Researcher: The target is a type I restriction enzyme R protein N-terminal domain-containing protein from Cyanophyceae.

Target sequence: MSELPSEWNNEAYVSLHLVQEMLRMAGLPARSGYSHWTPEFKIRVPRLTKNNLVTETDKEVDFLIEDCARYINFLVEVKAANTRINHDARVQLQTYLKYSNTRFGVLIDPFSVEIYQQADAEKAIEQALLQSKLNERIIEPQDVSKFLEFINNNKSNLTLISGVKDAYAKLISNNRPYVSQEDMQKKLGAKRSLKWLRAYKQMKI

Starting minibinder: MEEVDEDLRVDVHFERDDDGNPWVRIRVSFDPGVEDFIEIVYYLFRFILGHGDLDPLFSEELRRRLLRLLRRLRRRRRRRR

In silico complex, binder last:
Amino acid sequence: MSELPSEWNNEAYVSLHLVQEMLRMAGLPARSGYSHWTPEFKIRVPRLTKNNLVTETDKEVDFLIEDCARYINFLVEVKAANTRINHDARVQLQTYLKYSNTRFGVLIDPFSVEIYQQADAEKAIEQALLQSKLNERIIEPQDVSKFLEFINNNKSNLTLISGVKDAYAKLISNNRPYVSQEDMQKKLGAKRSLKWLRAYKQMKI
Amino acid sequence: MEEVDEDLRVDVHFERDDDGNPWVRIRVSFDPGVEDFIEIVYYLFRFILGHGDLDPLFSEELRRRLLRLLRRLRRRRRRRR
Repeated sequence: MSELPSEWNNEAYVSLHLVQEMLRMAGLPARSGYSHWTPEFKIRVPRLTKNNLVTETDKEVDFLIEDCARYINFLVEVKAANTRINHDARVQLQTYLKYSNTRFGVLIDPFSVEIYQQADAEKAIEQALLQSKLNERIIEPQDVSKFLEFINNNKSNLTLISGVKDAYAKLISNNRPYVSQEDMQKKLGAKRSLKWLRAYKQMKI
Repeated sequence: MEEVDEDLRVDVHFERDDDGNPWVRIRVSFDPGVEDFIEIVYYLFRFILGHGDLDPLFSEELRRRLLRLLRRLRRRRRRRR
């Protein structure tokens, strides 16, 4: 088990040697009035009192980072190596993003970075469907039919398939026609042709 | 085909918070030296600055770019060892 030096268990050390070093690399020095980055940035968060009145309370985020040229800003929260990013930190950052005028949130510890953006509900559903398709292991008959039609009929577009370069494009062309998945696997190799089928399935053709 | 580098993982999560609001979360975890860590974080911030949205199209491209960057950084370290 690899361990970092004990200094990384201090959030101030992580902030200095990770976040501030990144800011220096980006050319974003702190400047009053031009706010390229602001430490200890305050955000007003609504709170419901016992009497059902809505009030505001101040919360503090480690950094606000702004790029005025691109009209982009994001919040950064830093965690030490021994505490790490956890569920409470994620919920906290999501709350800050909901109640601030910032586009992105970043959680960072010495081992990982998480980037957050509040999504449109329709986009979230579309993204979940796309992710499901990208992870799908089951190939349906229509996927096979579409792929076989593509490789039987297309000469110049074969290299659009990830992993198919000129030599493999010639191999595919020279062994036409492909009449079944079994025929394709026999001619092109089972593992190789399955990879190409999956790559084709992920294309929007 | 996934060429998962043991030292780098990029995960995209689509989730809802307790209030039902949808979120995109991209998690990058890695085990490089301090210089590699800083450069990867810098690249992520530049990627954010160059884009206005973390949709699936950009997250896949980001993953590929990060893997290429990590492999380049590891080659530089090996030449010095």

Modeller: All structures and binding effects here are computed, so experiments might show something different.

Researcher: Does the binder mutant V34P with Y42A show enhanced predicted affinity over the starting design?

Modeller: Yes, enhanced, and it becomes the current lead. In the binder's first helix, Pro34 reaches the target's Leu4 and Trp8, where valine had no lasting contact. Ala42 keeps tyrosine's contacts with target Met25 and Ala26 and adds Met22. Either mutation could be responsible.

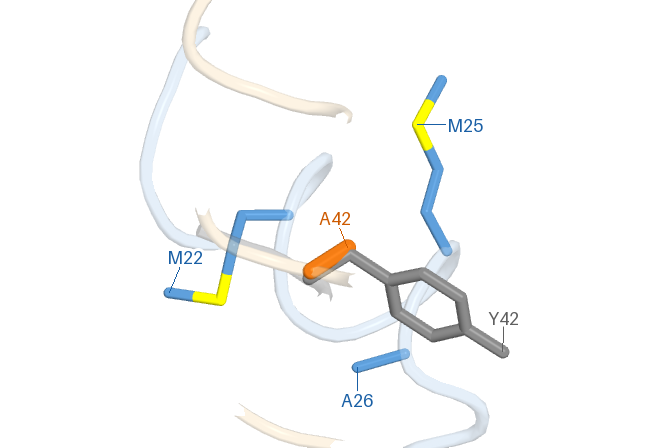
Y42A beside target Met22, Met25 and Ala26, with the old side chain gray, the new one orange and target residues blue. Here and below, any dashes link polar atoms that lie close in one sampled model; the text follows the consensus of the predictions, so the two can differ.

Researcher: Is F45W predicted to bind more strongly than the current lead?

Modeller: No, more weakly. This helix position keeps target Phe74 and Val106 but trades Met22 and Leu23 for Ala26 and Leu28. The larger ring probably fits this hydrophobic patch less well.

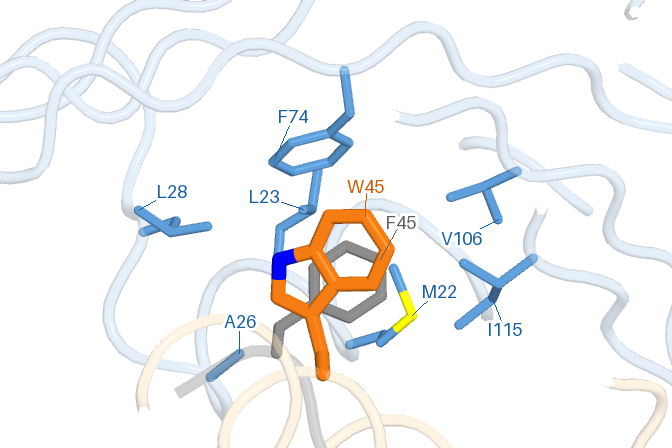
F45W with target Met22, Leu23, Ala26, Leu28, Phe74 and Val106.

Researcher: Does I38L with R46Y sacrifice predicted binding strength?

Modeller: Yes, it does. Leu38 touches the same stretch of target helix as isoleucine. Tyr46 stays against target Ala26 but loses arginine's hydrogen bonds to the Met25 and Ala26 backbone, the likelier cost.

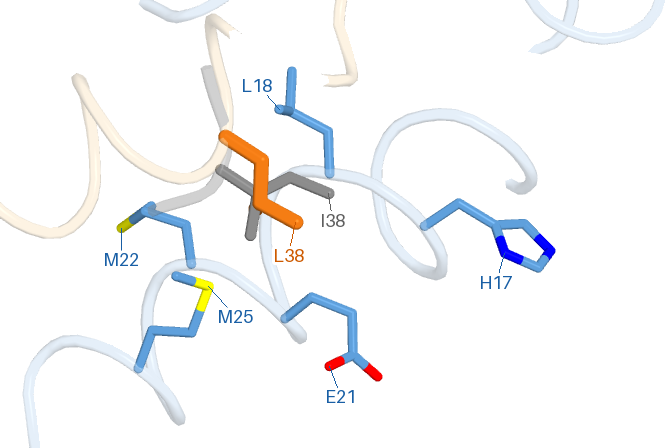
I38L with target Leu18, Glu21, Met22 and Met25.

Researcher: Does W23Y with F45D enhance predicted affinity?

Modeller: No, it is greatly diminished, and the binder cannot be placed reliably. Trp23, on its second strand, had rested against target Gln94, Leu97, Lys98 and Tyr116 through Gln118. Shrinking that ring may hurt, as may putting a charge in Phe45's hydrophobic site.

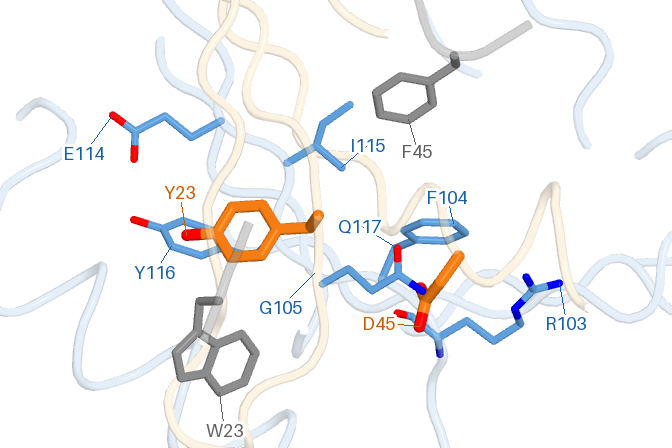
W23Y and F45D laid onto the earlier design's pose, with target residues including Phe104, Tyr116 and Gln117.

Researcher: Is E39D with L57M predicted to bind more strongly?

Modeller: No, more weakly. The shorter Asp39 only grazes target Met25, which glutamate lay against. Loop position 57 has no consistent partner either way, though nearby binder Asp53 loses its salt bridge to target Lys123. Neither mutation can be singled out.

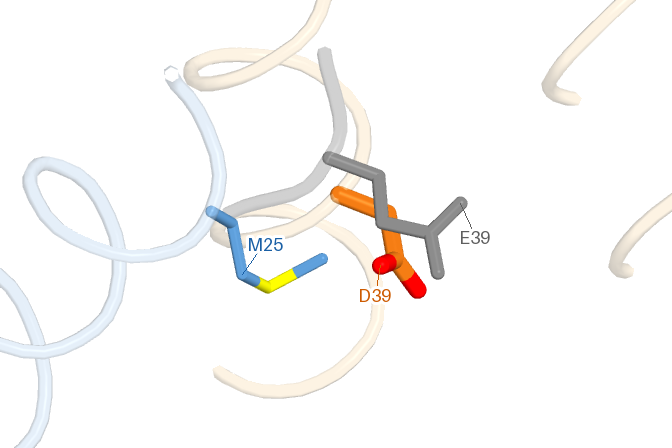
E39D with target Met25.

Researcher: Does D55G sacrifice predicted strength?

Modeller: Yes. Asp55 only brushed target Lys123, and glycine has no stable contact. However, binder Asp53 loses its hydrogen bond to target Gln117, suggesting that glycine loosens this loop.

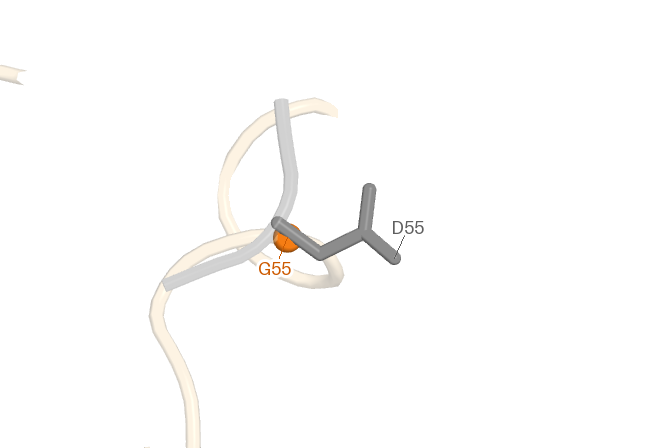
D55G, with the old binder laid onto the new pose and no target residue close enough to draw.

Researcher: Does P34T enhance predicted affinity?

Modeller: No, it is diminished. Threonine loses the contacts with target Leu4 and Trp8. Valine lacked them too, so proline's compact, rigid ring seems suited to this spot.

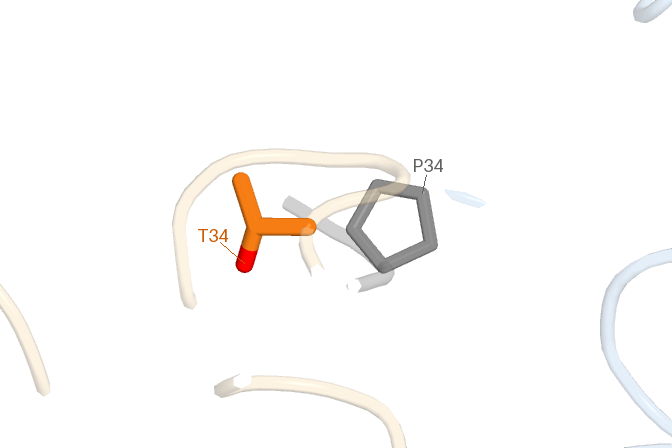
P34T, with the old binder laid onto the new pose and no target residue within drawing range.

Researcher: Is R27Y with R46F predicted to bind more strongly?

Modeller: No, more weakly. On the second strand, Tyr27 avoids arginine's possible repulsion from target Arg84 and Arg90, but forfeits the Glu114 salt bridge and Ser112 hydrogen bond. Phe46 loses hold of the target entirely. Both mutants with an aromatic at 46 fare worse, though each has another mutation.

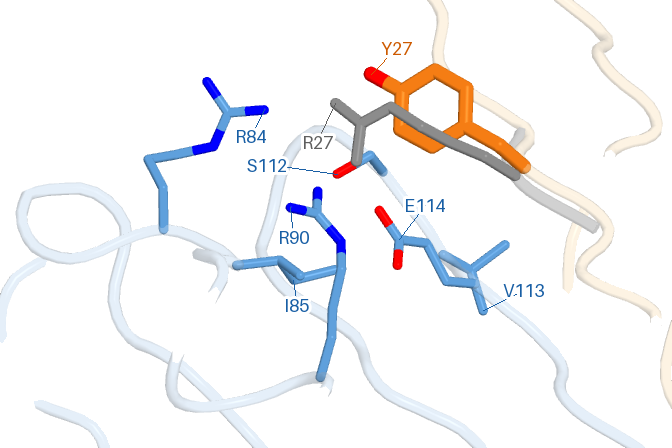
R27Y with target Arg84, Arg90, Ser112 and Glu114.

Researcher: Does R27K with L54Q sacrifice predicted strength?

Modeller: No, strength is roughly preserved. Lys27 still touches target Glu114, without the salt bridge. In the loop, Gln54 gives up leucine's contacts with target Phe104, Ile115 and Gln117. New contacts from binder Phe37 and Phe45 may compensate. The current lead stays unchanged.

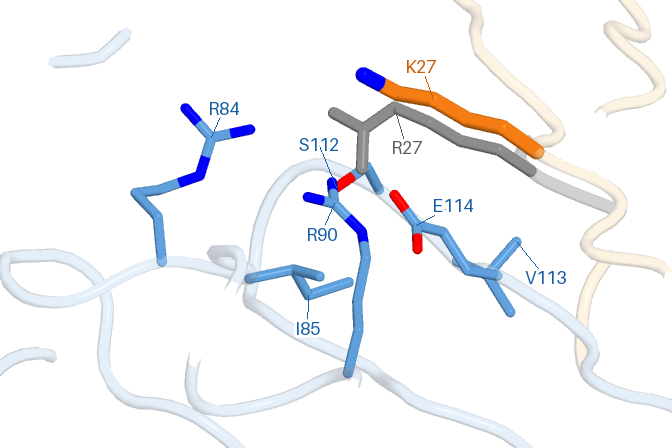
R27K with target Arg84, Arg90, Ser112 and Glu114.

Researcher: Does L49M enhance predicted affinity?

Modeller: Yes, greatly, and it joins V34P and Y42A in the current lead. Late in the first helix, methionine retains leucine's contacts with target Leu28 and Ile72 and adds Phe74, which binder Ile48 now also touches. The longer, flexible chain probably fills this hydrophobic site better.

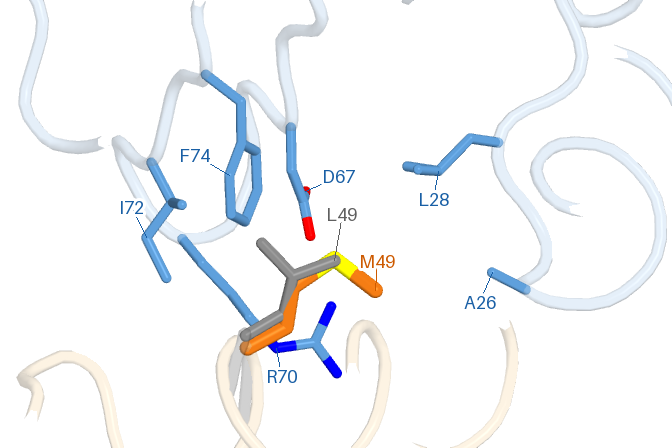
L49M with target Leu28, Ile72 and Phe74.

Researcher: Is I48A predicted to bind more strongly?

Modeller: No, much more weakly. Isoleucine nestles against target Phe74, Phe104 and Ile115. Alanine reaches none of them, probably leaving a cavity.

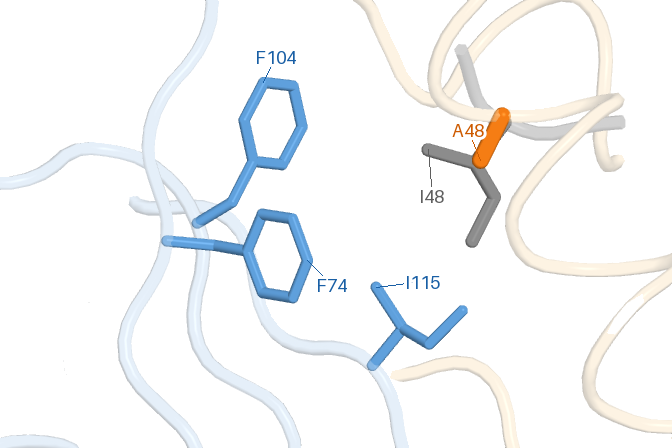
I48A with target Phe74, Phe104 and Ile115.

Researcher: Does N21D with M49V sacrifice predicted strength?

Modeller: Yes, heavily. On the second strand, Asp21 adds a salt bridge to target Lys98, which asparagine merely touched. Val49 keeps target Ile72 and gains Arg70 but loses Leu28 and Phe74. I suspect the shorter valine outweighs the new charge pair.

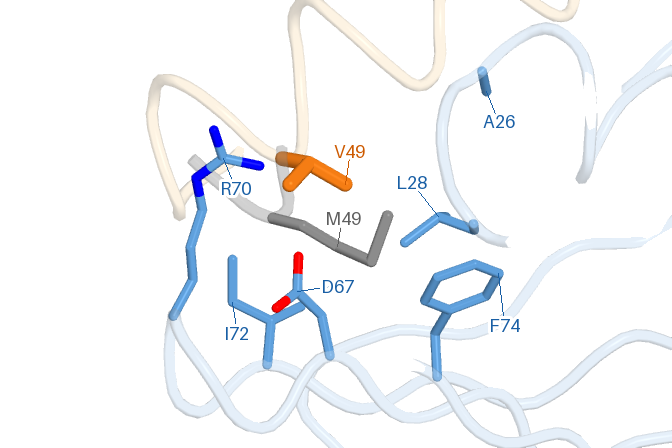
M49V with target Leu28, Arg70, Ile72 and Phe74.

Researcher: Does F37L with V41S enhance predicted affinity?

Modeller: No, it is diminished. In the first helix, Leu37 stays against target Pro110 through Ser112 but exchanges Val113 for Leu18. Ser41 keeps Met22 and loses Ile108 and Val113. Both remove hydrophobic bulk, so either may contribute.

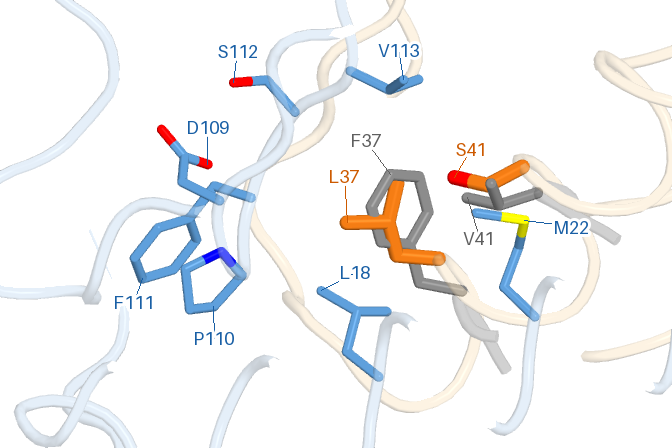
F37L and V41S with target Leu18, Met22, Pro110, Phe111, Ser112 and Val113.

Researcher: Is D53S predicted to bind more strongly?

Modeller: No, far more weakly. Serine keeps the hydrogen bond to target Gln117, so direct contacts do not explain it. Binder Leu54 loses target Phe104, and Val41 and Ala42 shed contacts too, perhaps because aspartate helps shape the loop.

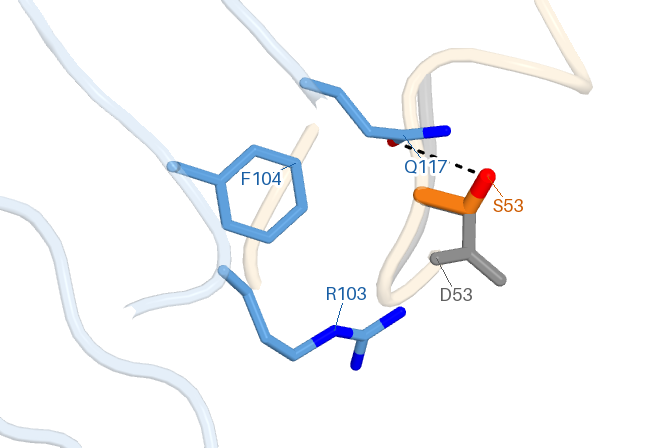
D53S with target Arg103, Phe104 and Gln117.

Researcher: Does I38A sacrifice predicted strength?

Modeller: No, it is about the same. Alanine keeps target Glu21 and Met22 while losing Leu18 and Met25, so bulk seems dispensable here. The current lead retains Ile38.

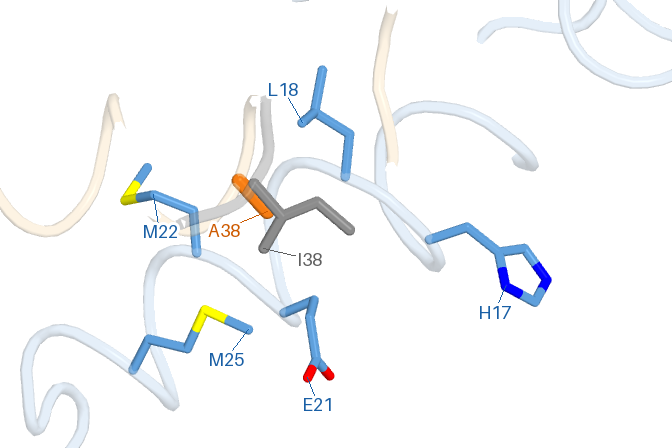
I38A with target Leu18, Glu21, Met22 and Met25.

Researcher: Does F14Y enhance predicted affinity?

Modeller: No, it is comparable, and Phe14 stays. On the first strand, phenylalanine touches target Ala124. Tyrosine adds Ala119, Lys123 and Gln127, with a hydrogen bond to the Lys123 backbone, yet these bring no clear gain.

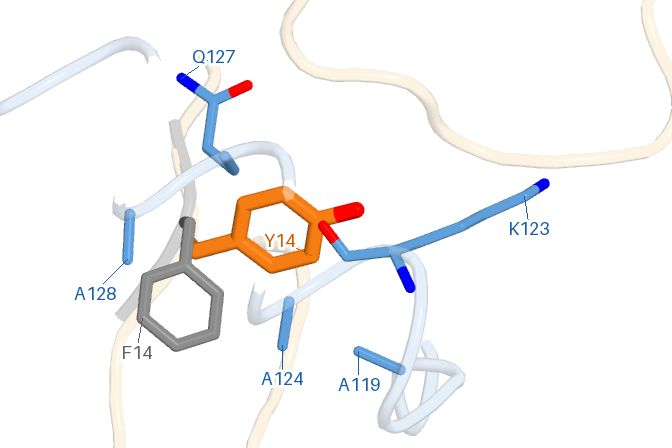
F14Y with target Ala119, Lys123, Ala124 and Gln127.

Researcher: Which design is best overall?

Modeller: The one carrying V34P, Y42A and L49M. It is predicted to bind far better than the start, with a confidently modelled interface.

Final sequence: MEEVDEDLRVDVHFERDDDGNPWVRIRVSFDPGPEDFIEIVAYLFRFIMGHGDLDPLFSEELRRRLLRLLRRLRRRRRRRR

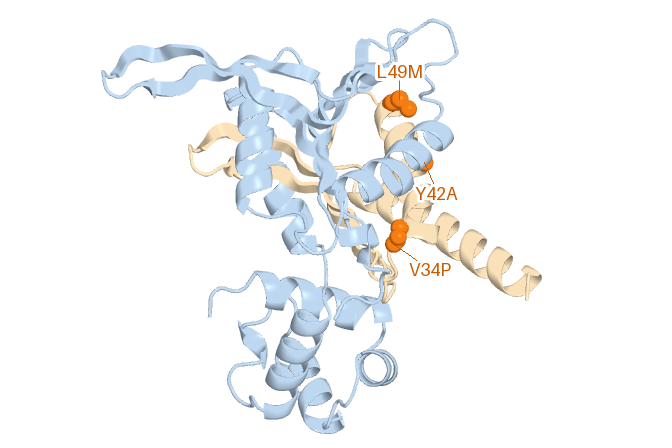
The final complex, with the target pale blue, the binder pale orange and side chains that differ from the start as orange spheres.

Researcher: What does this target want from a binder?

Modeller: The predictions favor a strand paired with the target's backbone from Phe111 to Ala119, beside a helix covering its hydrophobic face. The strand carries Trp23 and arginines near target Glu114, although lysine at 27 seems tolerable.

On the helix, the clearest preferences are Pro34 against target Leu4 and Trp8, and Phe45, Ile48 and Met49 around target Phe74. Paired mutations more tentatively support hydrophobic Phe37 and Val41, a small residue at 42 and arginine at 46. Binder positions 14 and 38 have some latitude.

The predictions argue against shortening 48 or 49, putting tryptophan or probably a charge at 45, and replacing the loop's Asp53 with serine or Asp55 with glycine, however modest their direct contacts look.